# Shaping a minibinder against a YCII-related domain

Our target was a YCII-related domain-containing protein from Actinomycetes.

Target sequence: MTRYLISFDDGAMDHIPDGDWPAVGEAAHAVTREAIAAGVWVFGGGLERQRASIVATDGTVTDGPFPETKEVVGGFCVVDVPTREEALAWAARTAAACRCAQHVRELMADPETDELLRRAATSTTKES

Starting binder: SERDVDILGIFLEDGKIILSVKNEETGRYEPHELDFEEVRKVLEKANRKSLESVREQIEFAVSEYKKQGDKEGLKKMERLYKIIKEVEKQ

Folding the sequences together gives this model.
């Protein structure tokens, strides 16, 4: 099992007519519901455009993005699937639903973080 | 059993048609490299939600290959579009 980031660029959905937004939202949620039912959906969402910040290594905070930035993420999800081809198939369905191209990138394995999350979830349900 | 096949998605990888189909014994979607007539046979058994989703994916892919100027991808997706339209009429 490997986690894949499926994302689209900010602005990639700007061509969608205003009247179509309810249908696009419904189609996108249908994909999410299907991924959850298949047990592969980890997390995701759309990103707000209104405010971005850059925090430097000295803690300085400035408005983002950098002026030279060419691509900014507009929305994403993470799926946990056995093959890259399955991730591409989820991305194909998402691209049709959102009416924009999807980027697919593999997440690095992180067993230490996975264990921390597992322990936290077990502690939450242990009170019986 | 007539129209019970569950299809996640369809795409081209290295010019090959990949169809991701649910294996009912394992509950997992598995990729299959298929030619056009094999895709037709699977689509003829697909449930209605899968057909609608695959058609939408093909329509979007046609649009994207046109924008990219990818003539080979476009030709394949237009042929797949013709196939699924024929299946939907049945």
């Amino acid at each position: 099992m490997t986690r894949y980031l499926i994302s689209f660029d900010d602005g990639a959905m700007d061509h969608i007519p205003d009247g179509d937004w309810p249908a696009v939202g419904e189609a996108a949620h249908a994909v999410t519901r299907e991924a959850i039912a298949a047990g592969v959906w980890v997390f995701g969402g759309g990103l707000e455009r209104q405010r971005a910040s850059i925090v430097a290594t000295d803690g300085t905070v400035t408005d983002g993005p950098f002026p030279e930035t060419k691509e900014v993420v507009g929305g994403f999800c993470v799926v946990d699937v056995p093959t890259r081809e399955e991730a591409l198939a989820w991305a194909a369905r998402t691209a049709a639903a959102c009416r924009c191209a999807q980027h697919v990138r593999e997440l690095m394995a992180d067993p230490e973080t996975d264990e921390l999350l597992r322990r936290a979830a077990t502690s939450t349900t242990k009170e019986s | 059993s007539e129209r019970d096949v569950d299809i996640l998605g369809i795409f081209l990888e290295d010019g090959k048609i990949i169809l991701s189909v649910k294996n009912e014994e394992t509950g997992r979607y598995e990729p299959h490299e298929l030619d056009f007539e094999e895709v037709r046979k699977v689509l003829e058994k697909a449930n209605r939600k899968s057909l609608e989703s695959v058609r939408e994916q093909i329509e979007f892919a046609v649009s994207e290959y046109k924008k990219q100027g990818d003539k080979e991808g476009l030709k394949k997706m237009e042929r797949l579009y013709k196939i699924i339209k024929e299946v939907e009429k049945q």

The structures and binding effects that follow may be plausible, but all were computed rather than measured.

## Along the target's helix

Let's begin with a mutant that combined S20->V, on the binder's second strand, with S53->M, on its second helix. It was predicted to destabilize the complex relative to the starting design, our baseline. V20 settled against target A89, which serine had only grazed. M53 lay against target R93 but could not replace serine's hydrogen bond to it, and binder I7 lost its backbone hydrogen bond to the same arginine. Those polar losses may have outweighed the new packing.

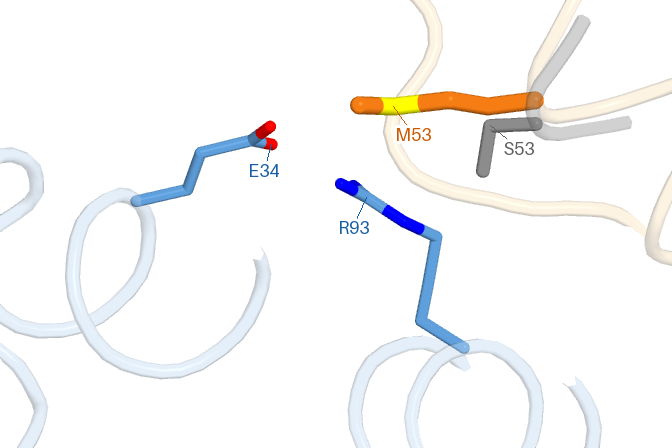
S53->M beside target E34 and R93, with the old side chain in gray, the new one in orange and target residues in blue. Only one of the repeated predictions is pictured each time, with dashes for its possible hydrogen bonds; the text goes by what most predictions agree on, which may be fewer bonds.

Next came S20->M with Q57->W on the second helix, and the prediction was a strongly destabilized complex. M20 reached target E85, E86 and A89. But where Q57 had touched target A92, R93 and A96, the bulky tryptophan met only A92, and binder I7 again lost its bond to R93. Either substitution could have been responsible.

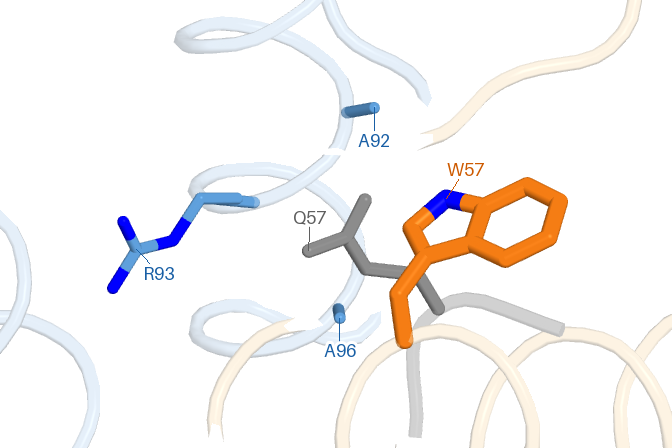
Q57->W with target A92, R93 and A96.

L8->P on the first strand, together with Y65->A on the second helix, was predicted to destabilize the complex severely. No reliable binding arrangement emerged. Y65 had made no lasting target contact, whereas L8 had rested on target A89, W90 and R93 and hydrogen-bonded to R93 through its backbone. Proline fits strands poorly, making it the likelier culprit.

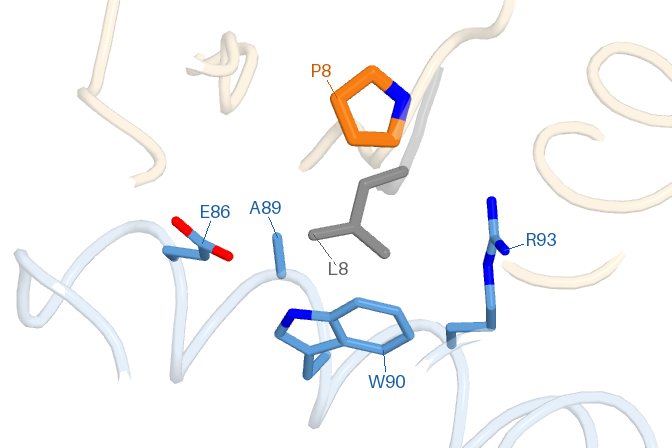
L8->P overlaid on the baseline's pose, with target E86, A89, W90 and R93.

Another mutant placed two aromatic substitutions on the second helix, E56->Y and F60->W. The pair was predicted to destabilize the complex. Locally, little changed: position 56 still skimmed target A96, and tryptophan covered target A95, A96, R99 and C100 as phenylalanine had. Farther away, however, binder I7 and L8 both lost their backbone bonds to target R93. Perhaps the larger rings shifted how the binder sat.

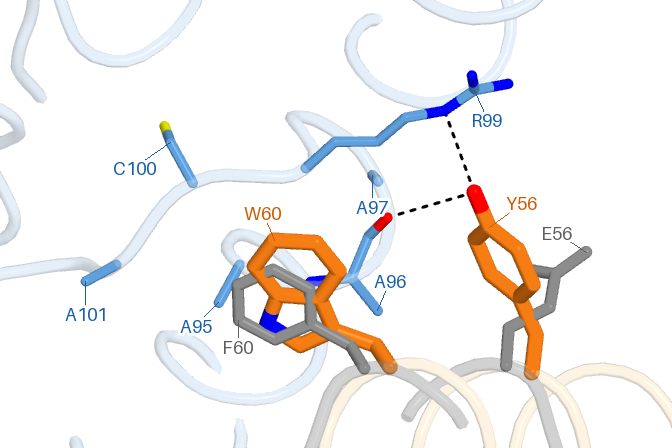
F60->W and E56->Y near target A95, A96, R99 and C100.

What about I7->F, in the loop before the first strand, with L8->Q? A large destabilization was predicted, and the binder could not be placed with confidence. Both original residues had bonded to target R93 through their backbones. Glutamine would bring a polar amide to the nonpolar patch at target A89 and W90, a plausible penalty, though the phenylalanine may have contributed.

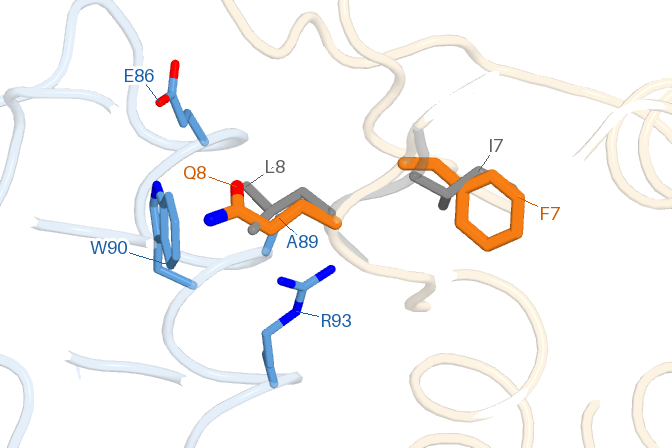
L8->Q and I7->F overlaid on the baseline's pose, beside target E86, A89, W90 and R93.

## The surface around target L88 and A89

Farther along the first strand, F11->V and E13->L were together predicted to stabilize the complex. F11 had spanned target E85, L88 and A89, and the smaller valine kept only L88. E13 had formed a salt bridge with target R84, but had also sat near the like charge of target E85. Leucine gave up both interactions and nestled against E85 and L88, while binder I18 gained contact with E85.

Here, then, a salt bridge was dispensable, possibly because the neighboring repulsion had offset its value. We can't divide the credit between the substitutions, and both went into the new baseline.

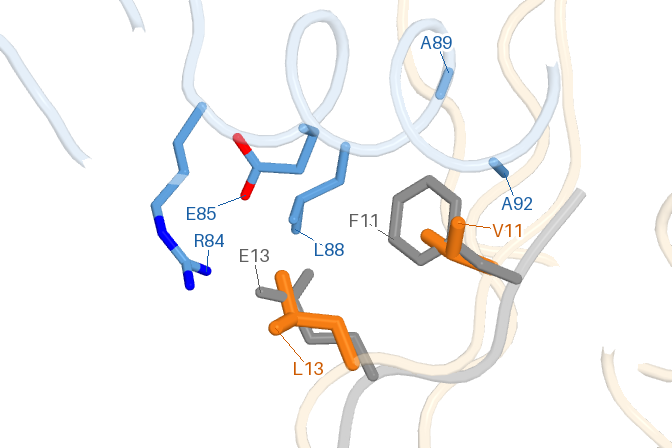
E13->L and F11->V with target R84, E85, L88 and A89.

On that baseline, the single substitution Q57->E was predicted to destabilize the complex sharply. You might expect a glutamate to welcome a nearby arginine, yet it simply touched target A92 and R93 as glutamine had, with no salt bridge. Meanwhile, R93 lost its hydrogen bond with binder I7 and its packing with binder L8. The new charge may have drawn the arginine out of position.

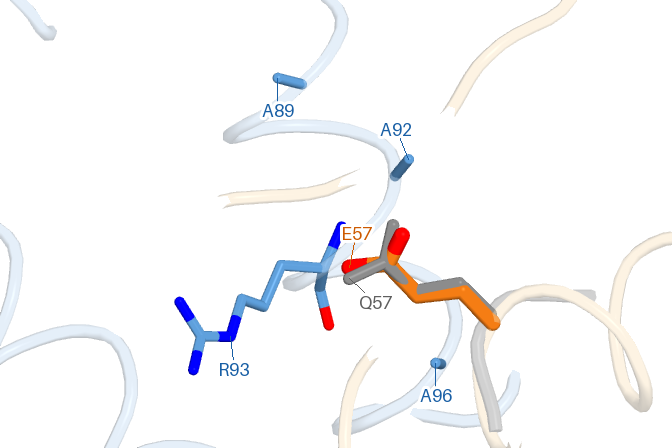
Q57->E among target A89, A92, R93 and A96.

Then S20->V returned on its own, and the complex was predicted to be stabilized. Serine had only brushed target E85, E86 and A89, while valine fitted against A89, a natural partner for a small hydrophobic group. Binder Y29 picked up contact with target E86, and binder P31 with target T83, although binder L8 lost its packing against target R93.

V20 joined the baseline. In hindsight, this pointed to S53->M as the trouble in the first mutant, with the caution that the surrounding sequence had since changed.

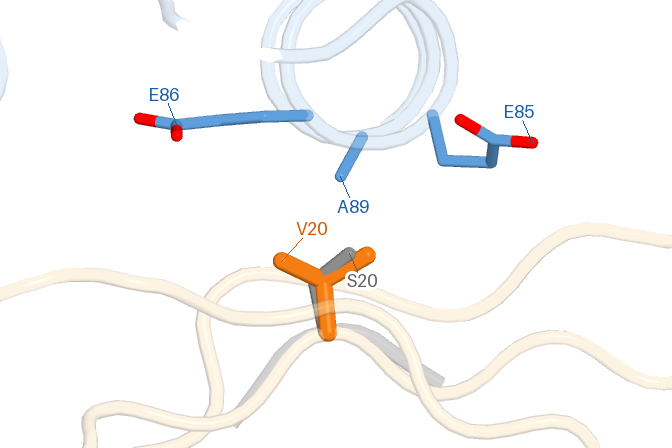
S20->V facing target E85, E86 and A89.

## The binder's second helix and nearby loops

Two new charges arrived with I7->E and Q57->K. They were predicted to destabilize the complex greatly, leaving no dependable structure to inspect. In the baseline, I7's backbone and Q57's side chain had both met target R93. A lysine there could repel the arginine, and a glutamate in the loop could pull it aside, but both ideas remained conjecture.

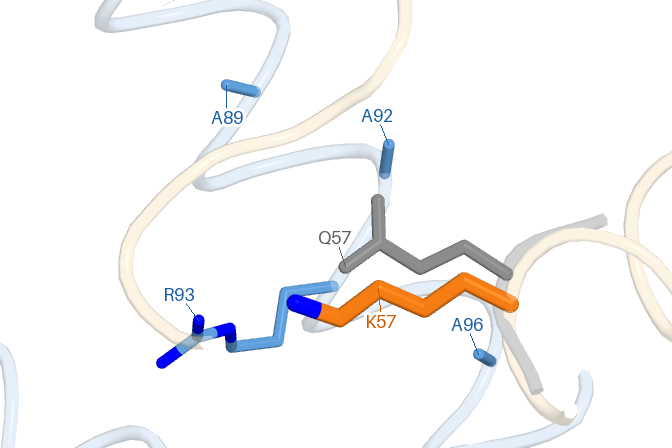
Q57->K overlaid on the baseline's pose, with target A89, A92, R93 and A96.

For S53->G with E56->N, the prediction was a destabilized complex. N56 stayed at the fringe of target A96, much like the glutamate. Glycine, having no hydroxyl, gave up the hydrogen bond to target R93, which also lost its bond with binder I7 and its packing with binder Q57. The serine may have helped hold the arginine for those partners, though both new residues also tend to weaken helices.

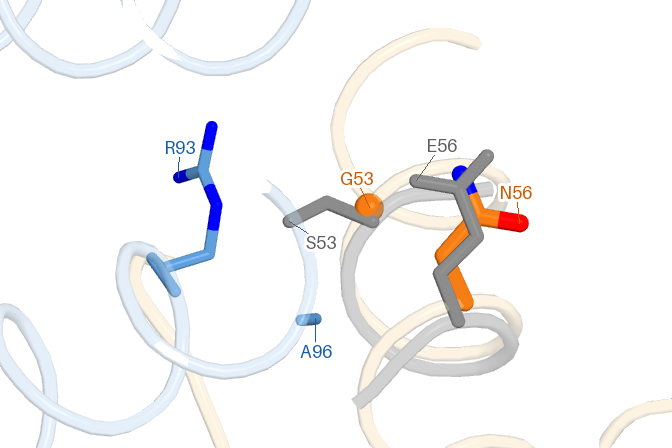
S53->G and E56->N opposite target R93 and A96.

The following mutant paired E25->K, in a binder loop, with E56->Q, and it was predicted to stabilize the complex. The contacts didn't explain why. Position 25 had no persistent target contact before or after, and position 56 still only grazed target A96. Making the binder less negative might have helped near the target's acidic residues, but that was a guess. Both substitutions were carried into the baseline.

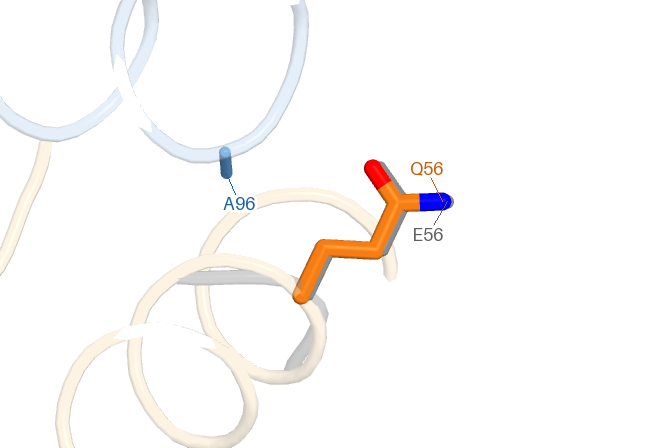
E56->Q beside target A96.

## The binder's sheet and its flanks

Y29->K on the third strand and E64->I on the second helix were predicted to destabilize the complex heavily. The binder's placement became uncertain. Y29 had leaned on target E86, while E64 had hardly reached target A101. Lysine might look like a good match for E86, but losing the ring's broad surface may have cost more than any attraction repaid. The isoleucine's share was unknown.

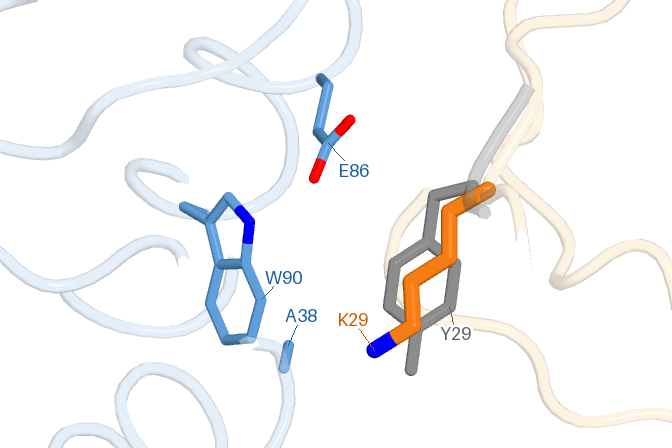
Y29->K overlaid on the baseline's pose, near target A38, E86 and W90.

With L8->S and E64->Q, the complex was predicted to be far less stable, and no trustworthy arrangement was found. Position 64 was peripheral, whereas L8 had covered target A89, W90 and R93, more than a small, polar serine could be expected to do. Proline, glutamine and serine had now all fared badly in place of L8. Each came with a second substitution, but the pattern suggested a need for leucine's hydrophobic bulk.

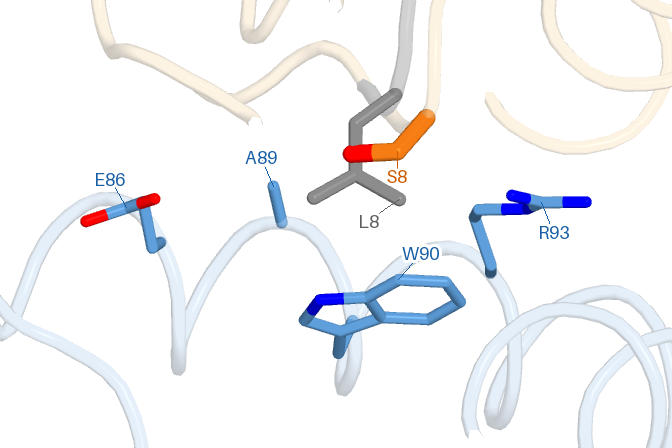
L8->S with target E86, A89, W90 and R93.

Two tyrosines entered the first strand through I10->Y and L13->Y. This mutant was predicted to destabilize the complex markedly, and its binding geometry was unresolved. I10 had only skimmed target A92, while L13 had fitted against target E85 and L88. The rings may have crowded the interface or disturbed the binder's own fold.

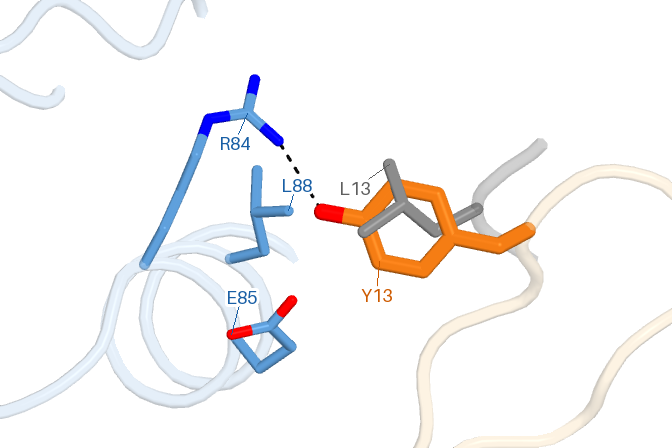
L13->Y beside target R84, E85 and L88.

On the same strand, G9->Y alone brought a large predicted destabilization. Glycine had sat just within reach of target A89, and with tyrosine the binder had no convincing placement. Notice how little contact that glycine had made. Its value probably lay in leaving room for the strand to approach the target's helix.

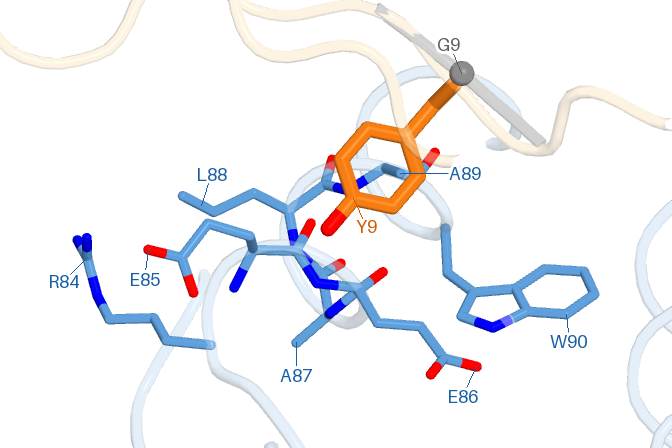
G9->Y overlaid on the baseline's pose, along target R84 through W90.

Combining I7->E with S53->F was predicted to destabilize the complex strongly. Both original residues had hydrogen-bonded to target R93, and the mutant's structure was too uncertain to show what replaced those bonds. Phenylalanine, like methionine and glycine before it, lacked serine's hydroxyl. That fitted a need for the hydrogen bond, although I7->E had also appeared in another poor mutant.

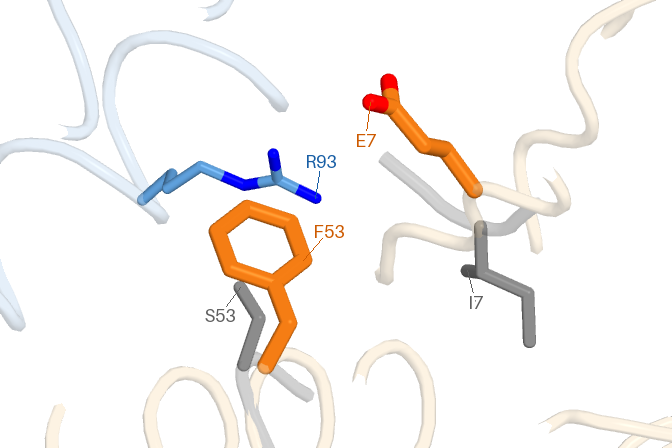
S53->F and I7->E overlaid on the baseline's pose, around target R93.

## The whole interface

The best design overall carried F11->V, E13->L, S20->V, E25->K and E56->Q. Together they were predicted to stabilize the complex greatly relative to the start, with a confidently modelled interface.

Final binder: SERDVDILGIVLLDGKIILVVKNEKTGRYEPHELDFEEVRKVLEKANRKSLESVRQQIEFAVSEYKKQGDKEGLKKMERLYKIIKEVEKQ

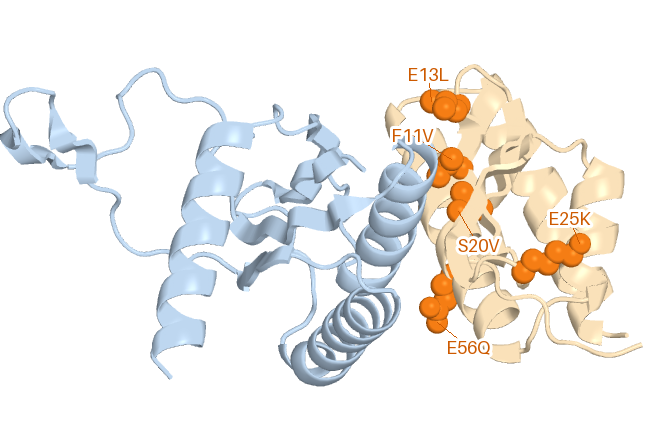
The final complex, with the target in pale blue, the binder in pale orange and side chains that differ from the start as orange spheres.

So what did this target want from a binder? First, the predictions favored preserving the network around target R93: backbone hydrogen bonds from binder I7 and L8, a small hydroxyl side chain at binder position 53, and a neutral glutamine at 57. Every destabilizing mutant whose contacts could be read had lost the I7 bond.

Second, they favored moderately sized hydrophobic side chains on the binder's sheet: L8 against target A89 and W90, V11 and L13 against target L88, and V20 against target A89, with glycine at position 9. On the flanks, the best design kept its aromatic residues, Y29 against target E86 and F60 across target A95, A96 and R99 through A101.

As for what to avoid in the binder, the clearest predicted penalties came from a negative charge at 57 and a large ring at 9. Paired substitutions also argued, less directly, against proline or polar residues at 8, replacing I7, S53 or Y29, and adding aromatic bulk where smaller side chains already fitted.